# Reading a minibinder's interface with a DUF6265 protein, swap by swap

The target, a DUF6265 family protein from Bacteroidota: MCICCTSNELSKLYFLEGTWKVEGKEKFEVWERVGSSELTGFAYKLVDGQKNITETLRIKIEGGSIVYQATVPDQNEGVSVSFVLNESDNSCFSFENKKHDFPKKNQYKKVTKTKLEIQVLGDQDKGFSFVQKKE

The starting minibinder, 66 residues long: QAEELIELLEEFAREAKNPDFRKLLEKVIELLRSGELSAEDFLDYFAGASPGSFQRQLAYIIDDFQ

Predicted starting complex, target first:
């Protein structure tokens, strides 16, 4: 019998909880735990000292998978884009959607407890990267 | 540099299935080629963009240059 089935599958992502600032920018990503099966969050930028929400975010367990959901309020009539965690990749937390034009991967690499490298990738892992630091 | 960024965005445009997304990419590529938009300014729009907002950021760039 598998006792590890009682472990919280999201616990490995709890380091995300808090406020992360994009290095050198007034852009932020916030995460909060909701029970044992969900993280909720949002991305925002500061414009003249005011928060301007750019996306709402969720990480949840759906059908035995960990799923990252991003919603842009005024894009695609508010329809979410979902990315599934690649649990075979131990080098980073890679959230993937092969059917999306761009990105196909959104990767969180934990450099330290307070430093993340984010990669936003398309085909052949080409794309952009940036650093976020925890406040 | 702008040439490498243009090549990347052209590759995304060739791969794009959504014609509206492709058209936004093509317009931004034109701004980069003309020099109206620098590669550094482009990257500033996308640093910290969450995965759902890439198309929206392209639209914002284009609106700023109209």

The site combines strands and loops. The target offers aromatic surfaces at F102, F128 and F130, a largely hydrophobic patch formed by Y68, F83, P103 and N106, and charged residues including K25, K27, E55, D101 and K126.

The binder's helices 1, 3 and 4 gather around target F128. The loop after helix 1 reaches target D101, while the loop between helices 3 and 4 runs from target K27 to E55.

Every complex here is modeled, so structures and binding outcomes alike are predictions, not measurements. Each round applies swaps to the current lead, the best design so far, beginning with the starting sequence.

## Round 1: L9F/A16G

Binder L9, in helix 1, grazes target F128, and loop residue A16 grazes target D101. What is the net effect of L9F/A16G on predicted binding?

Result: A predicted net loss.

F9 packs against target F128, but binder F12 stops doing so, while G16 stays marginal. The new ring may displace its neighbor, or glycine may loosen the loop.

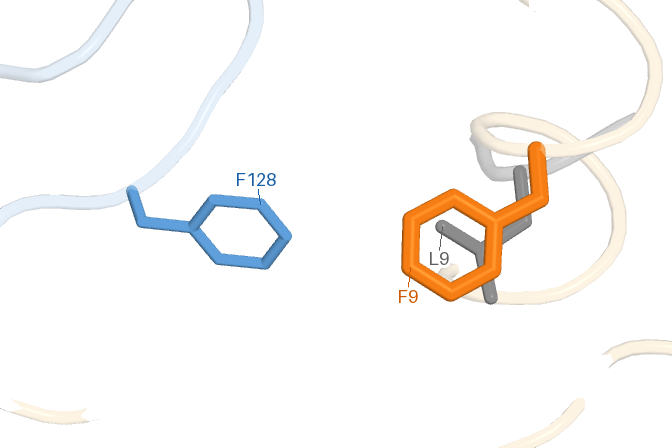
L9F beside target F128, with the old side chain in gray, the new one in orange and target residues in blue. Each close-up shows one of several predicted models, with close polar atoms joined by dashes; the description keeps to bonds found in a majority of the models.

## Round 2: F42M/G48A/F54M

Binder F42 (helix 3) rests on target F128, and F54 (helix 4) on F102 and F128. Loop residue G48 skims target V22, K27 and F130. Does F42M/G48A/F54M undermine the current lead?

Result: Yes, predicted binding weakens.

M42 makes no lasting contact, M54 lies against target F102 and V120, and A48 only skims K27. Binder F46 picks up target F128, but A47 loses its backbone hydrogen bond to K27. Removing two rings from around F128 is a plausible cause, though no swap is isolated.

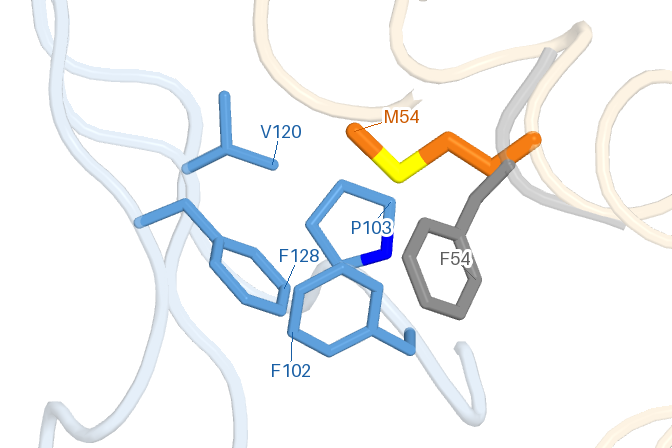
F54M with target F102, P103, V120 and F128.

## Round 3: R56Q

Binder R56, in helix 4, lies against target V72 and forms a salt bridge with D74. Would you keep R56Q or drop it?

Result: Either way; predicted binding holds level, and the lead stands.

Q56 gives up both contacts and just brushes target Q75. The salt bridge seems to be worth little, perhaps because water competes for those charges.

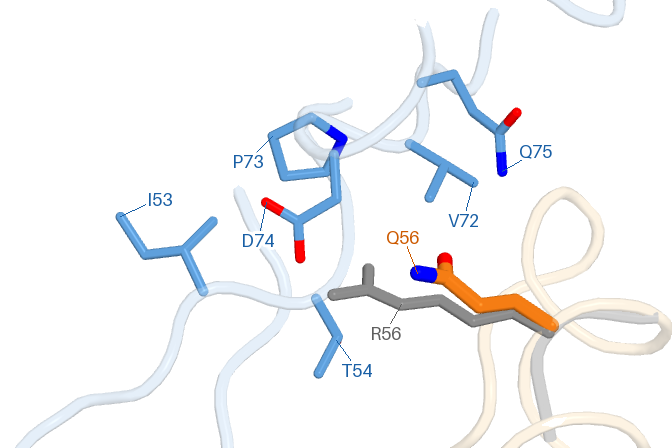
R56Q near target V72, D74 and Q75.

## Round 4: F46A

Binder F46, in helix 3, has only a glancing contact with target F130. Would F46A help or hurt?

Result: It is predicted to help, and becomes the current lead.

A46 merely brushes target K27, so new contacts don't explain the gain. Removing a bulky, underused ring may let the helix settle more comfortably.

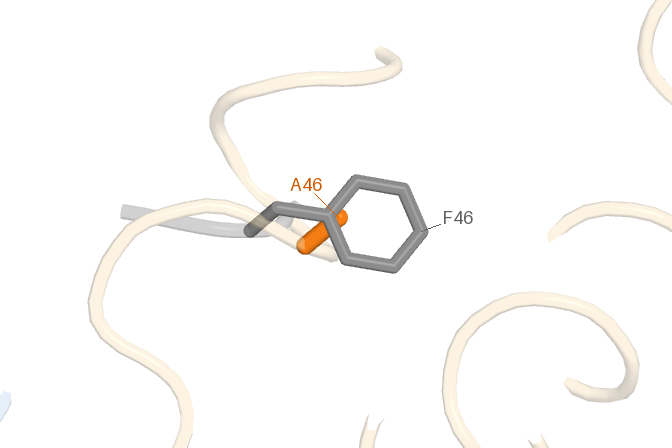
F46A, with no target residue close enough to draw.

## Round 5: F12I/A49V/Y60E

Binder F12, in helix 1, sits against target F102 and F128. Loop residue A49 grazes target K27 and F130, and Y60, in helix 4, has no consistent partner. What is the net effect of F12I/A49V/Y60E?

Result: A net gain in predicted binding; all three carry forward.

I12 keeps target F102, V49 lightly touches V120 and F130, and E60 forms a salt bridge with target K45. Binder E15 stops packing on target D123, and binder D44 loses its backbone bond to K27. The new charge pair or a better hydrophobic fit could be responsible, but the credit can't be divided.

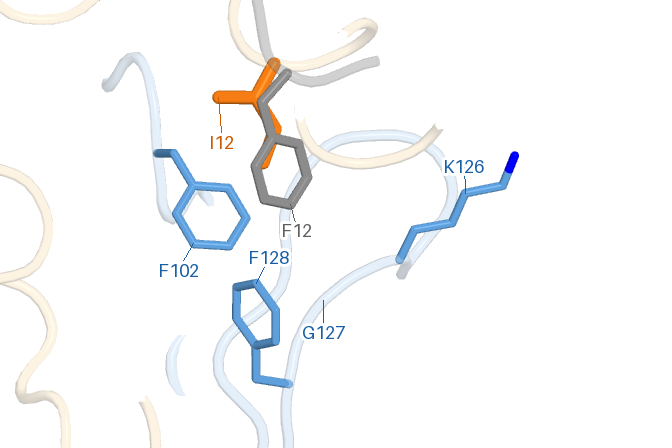
F12I with target F102, K126, G127 and F128.

## Round 6: L24R

Binder L24, in helix 2, makes no sustained contact with the target. Does L24R undermine the current lead?

Result: No, it keeps pace in the predictions, without replacing the lead.

R24 finds no partner either, which probably explains why such a different side chain goes unnoticed.

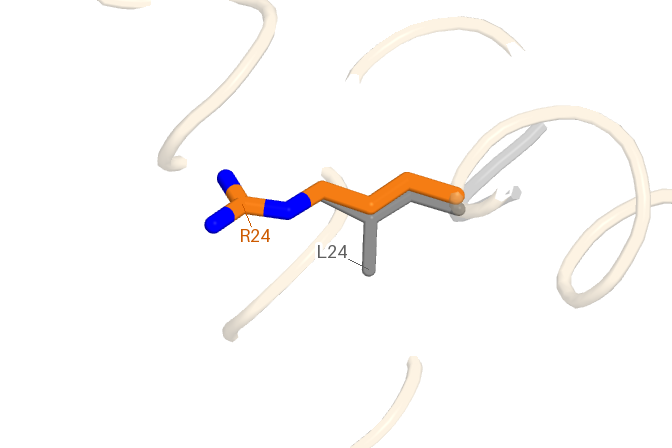
L24R, with no target residue near enough to show.

## Round 7: K17M

Binder K17, in the loop after helix 1, hydrogen-bonds to target D101 through its backbone. Keep K17M or drop it?

Result: Either way; predicted binding doesn't shift, so K17 stays.

M17 makes the same bond. Because it comes from the main chain, lysine's charge appears dispensable.

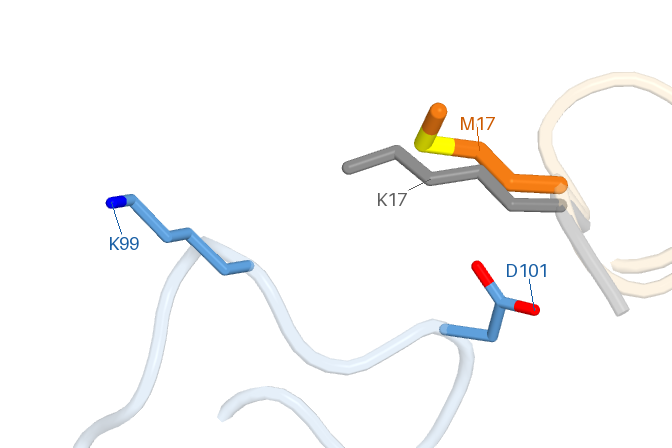
K17M beside target K99 and D101.

## Round 8: Q55S

Binder Q55, in helix 4, has no regular partner on the target. Would Q55S help or hurt?

Result: Neither, according to the model, and the lead is unchanged.

S55 is equally unengaged. Although it sits between two interface residues, this position seems to contribute little.

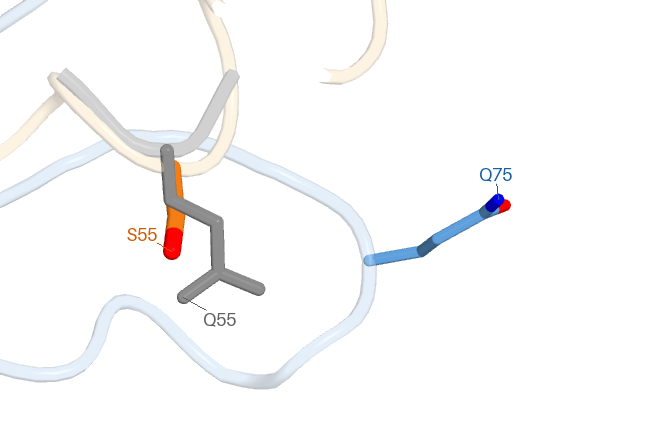
Q55S with target Q75.

## Round 9: P51Y

Binder P51, in the loop before helix 4, nestles against target Y68, F83, P103 and N106. What is the net effect of P51Y?

Result: A net loss in predicted binding.

Y51 keeps Y68, F83 and N106, loses P103, packs and hydrogen-bonds with target Y108, and bonds to E55 through its backbone. These additions don't pay off, possibly because proline's compact ring both fits the patch and fixes the loop's shape.

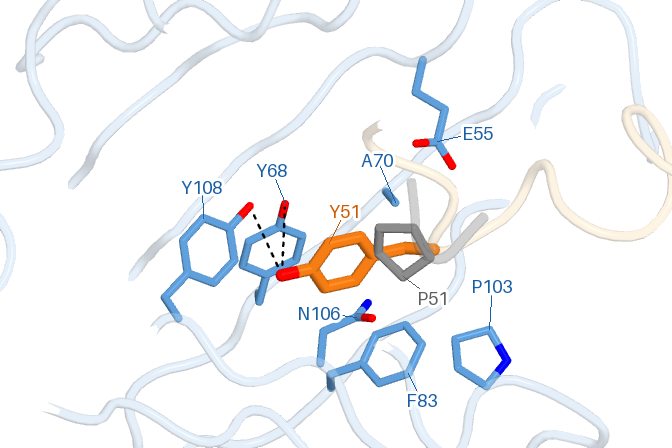
P51Y among target Y68, F83, P103, N106 and Y108.

## Round 10: A16H/K17Y/F54D

Binder A16 now rests on target D101, K17 bonds to it through the backbone, and F54 lies against target F102 and F128. Does A16H/K17Y/F54D undermine the current lead?

Result: Yes, predicted binding falls sharply.

The model cannot place this binder reliably, so there are no contacts to read. Putting a charged aspartate against aromatic rings is a likely problem, but the larger loop residues could also contribute.

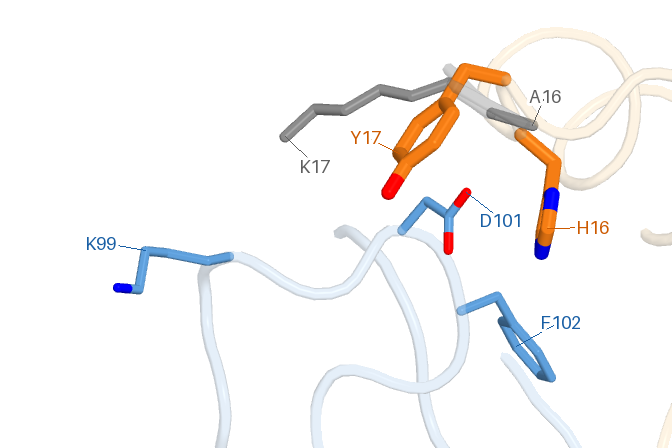
A16H and K17Y with target K99, D101 and F102.

## Round 11: L8S/K17H

Binder L8, in helix 1, covers target K126, G127 and F128, while K17 makes its backbone bond to D101. Keep L8S/K17H or drop it?

Result: Drop it; predicted binding suffers.

S8 only grazes target K126. H17 keeps its bond and adds a side-chain bond to D101, while binder E15 meets target D123 and binder R56 bonds to the backbone of target P73. Since position 17 tolerated methionine, the lost leucine packing is the likelier cause, though unproven.

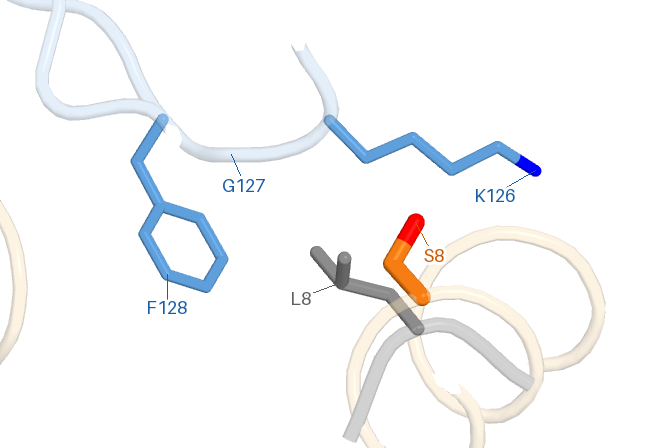
L8S against target K126, G127 and F128.

## Round 12: G48D/P51I

Binder G48 skims target V22, K27 and F130, and P51 occupies the Y68, F83, P103 and N106 patch. Would G48D/P51I help or hurt?

Result: It is predicted to hurt.

D48 packs against target K25, K27 and F130 and forms salt bridges with both lysines. I51 retains proline's partners, and binder L43 gains a backbone bond to target K25. The contacts don't explain the loss; replacing both glycine and proline may strain the loop.

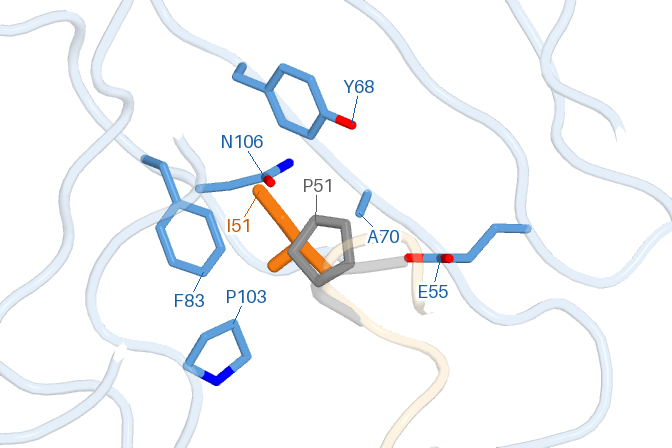
P51I among target Y68, F83, P103 and N106.

## Round 13: E11D

Binder E11, in helix 1, forms a salt bridge with target K126. What is the net effect of E11D?

Result: No net effect is predicted, and E11 stays.

The shorter D11 scarcely reaches the lysine. As in round 3, a salt bridge appears to be optional.

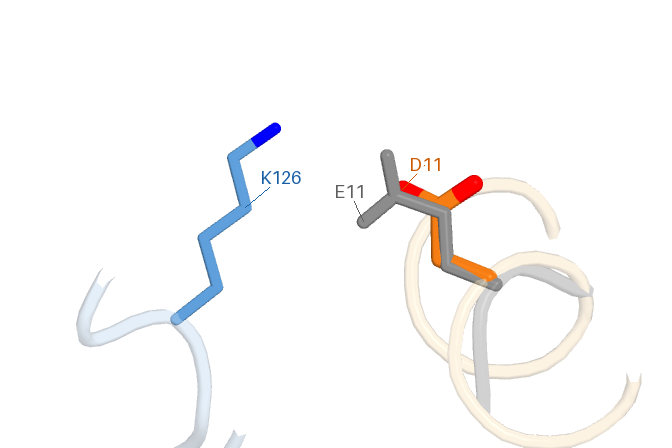
E11D beside target K126.

## Round 14: E15N

Binder E15, at the end of helix 1, sits near target D123, another negative charge. Does E15N undermine the current lead?

Result: No, predicted binding keeps pace, and the lead stands.

N15 brushes target D101 and D123, and binder K17 gains a bond to the backbone of target K99. Removing the like charge brings no clear benefit, suggesting the repulsion is mild.

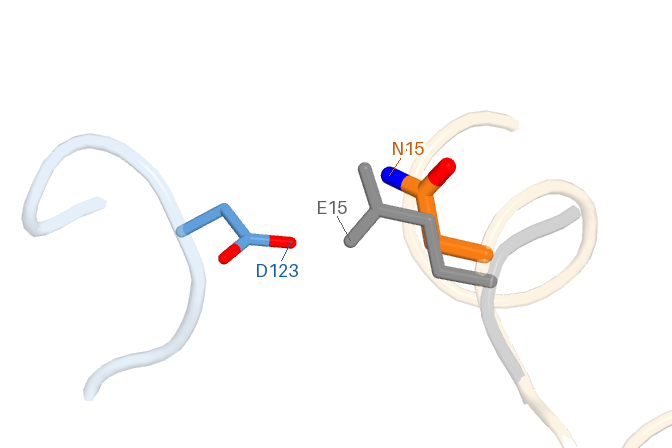
E15N beside target D123.

## Round 15: G52S

Binder G52, next to the loop's proline, hydrogen-bonds to target E55 through its backbone. Keep G52S or drop it?

Result: Drop it; binding weakens in the model.

S52 keeps that bond, adds a side-chain bond to E55, and meets target A70 and V81. However, binder S50 stops packing on E55 and S53 loses its bond to it. Even a small side chain seems to disturb its neighbors.

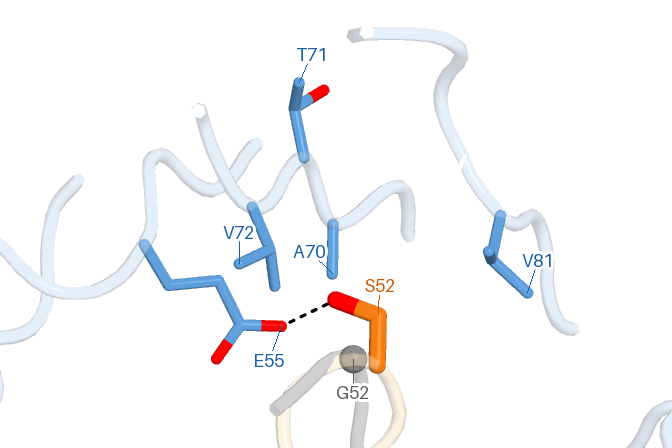
G52S with target E55, A70 and V81.

## Round 16: L9M/V49I

Binder L9 grazes target F128, and V49 lightly touches target V120 and F130. Would L9M/V49I help or hurt?

Result: Neither, by prediction, so the lead is unchanged.

M9 now packs against F128, while I49 remains as loosely engaged as valine. Both positions seem to accept modest hydrophobic changes, unless their effects cancel.

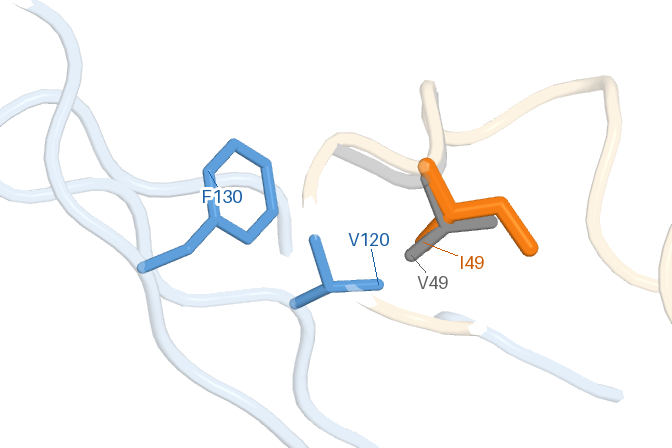
V49I near target V120 and F130.

## Round 17: G52R

Binder G52 supplies its backbone bond to target E55. What is the net effect of G52R?

Result: A predicted net loss.

R52 lies against target A70, V72 and V81 and bonds to the backbone of V79, but gives up E55. Binder S50 and S53 lose the same contacts as in round 15. With small and large replacements both faring worse, the loop probably needs glycine's lack of a side chain.

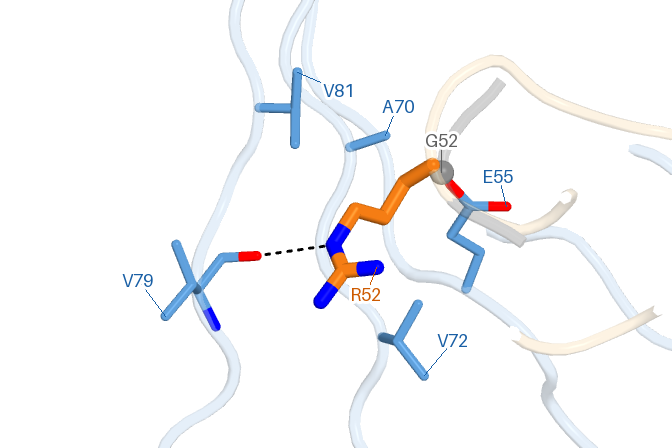
G52R with target E55, A70, V72, V79 and V81.

## Round 18: F21Y

Binder F21, in helix 2, rests on target D101 and F102. Does F21Y undermine the current lead?

Result: Yes, it lowers predicted binding.

Y21 keeps only D101. Binder L5 and L8 leave target F128, and K17 loses its D101 bond. Binder E15, D44 and A46 gain contacts with target K104, K25 and F128 respectively, without making up the difference. The added hydroxyl may fit poorly in this hydrophobic cluster and shift the binder.

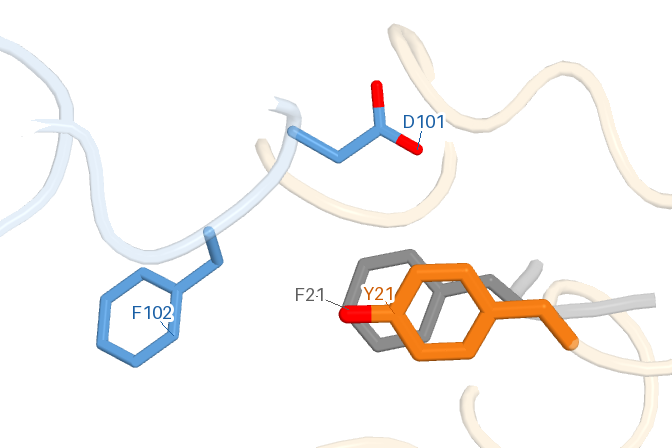
F21Y against target D101 and F102.

## Round 19: E15S/A47R

Binder E15 sits near the like-charged target D123. A47, in the loop after helix 3, rests on target K25 and makes a backbone bond to K27. Keep E15S/A47R or drop it?

Result: Keep it; predicted binding improves, making this the current lead.

S15 brushes target D101 and D123. R47 bonds to the backbone of target E23, bonds to K25 through its own backbone, and lies against K25 and F130. Binder D44 trades its K25 salt bridge for a backbone bond, and A46 packs on target F128. Binder Y45 loses its bond to target K27, and S50 its packing on E55. Since E15N changed little, arginine is the likelier contributor, though it is never tested alone.

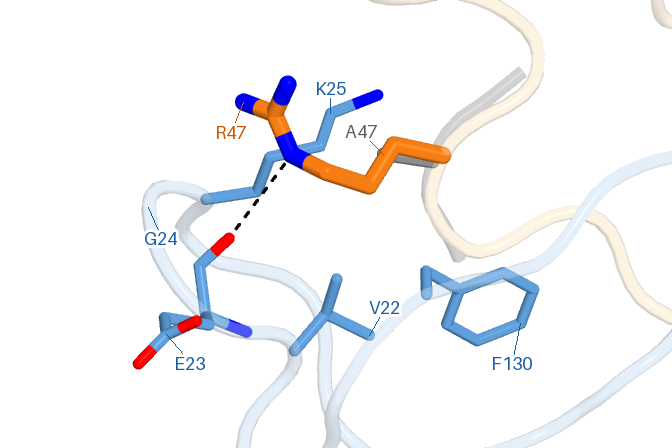
A47R with target V22, E23, G24, K25 and F130.

## What this target wants

The best design overall carries F12I/E15S/F46A/A47R/A49V/Y60E: QAEELIELLEEIARSAKNPDFRKLLEKVIELLRSGELSAEDFLDYARGVSPGSFQRQLAEIIDDFQ

It is predicted to bind far better than the start, and its interface is modeled with confidence.

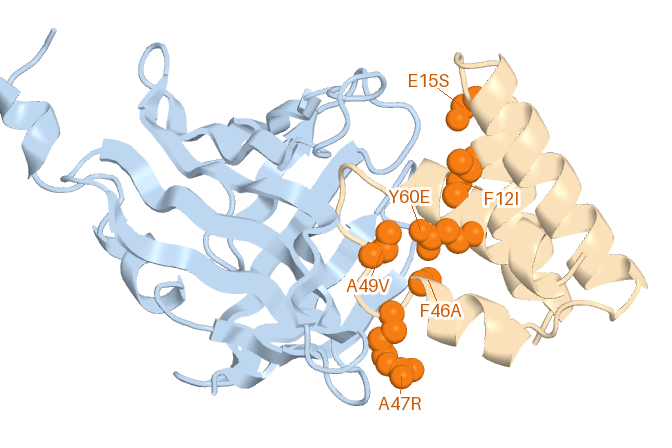
The final complex, with the target in pale blue, the binder in pale orange and side chains that differ from the start as orange spheres.

The predictions favor hydrophobic cover for the target's aromatic rings. Binder L5, L8, F42, L43, A46 and F54 surround target F128, while I12, F21 and F54 meet F102. Bigger is not always better: alanine outperforms phenylalanine at binder position 46.

They also favor preserving the loops. Binder P51 suits the patch around target Y68 and F83, and G52 lets S50 and S53 join it in bonding to target E55. The backbones of binder K17 and N18 hold target D101. Arginine at binder position 47, with its long stem and polar tip, appears to suit target E23, K25 and F130.

Salt bridges look less important. Those from binder positions 11 and 56 can go at no clear predicted cost, and the one from E60 is not among the final contacts. Binder positions 24 and 55 also tolerate the changes tried.

The predictions argue against a side chain at binder position 52, tyrosine at 21 or 51 and, less certainly, polar residues at 8 or 54. Be wary of any swap that gains contacts of its own while costing its neighbors theirs.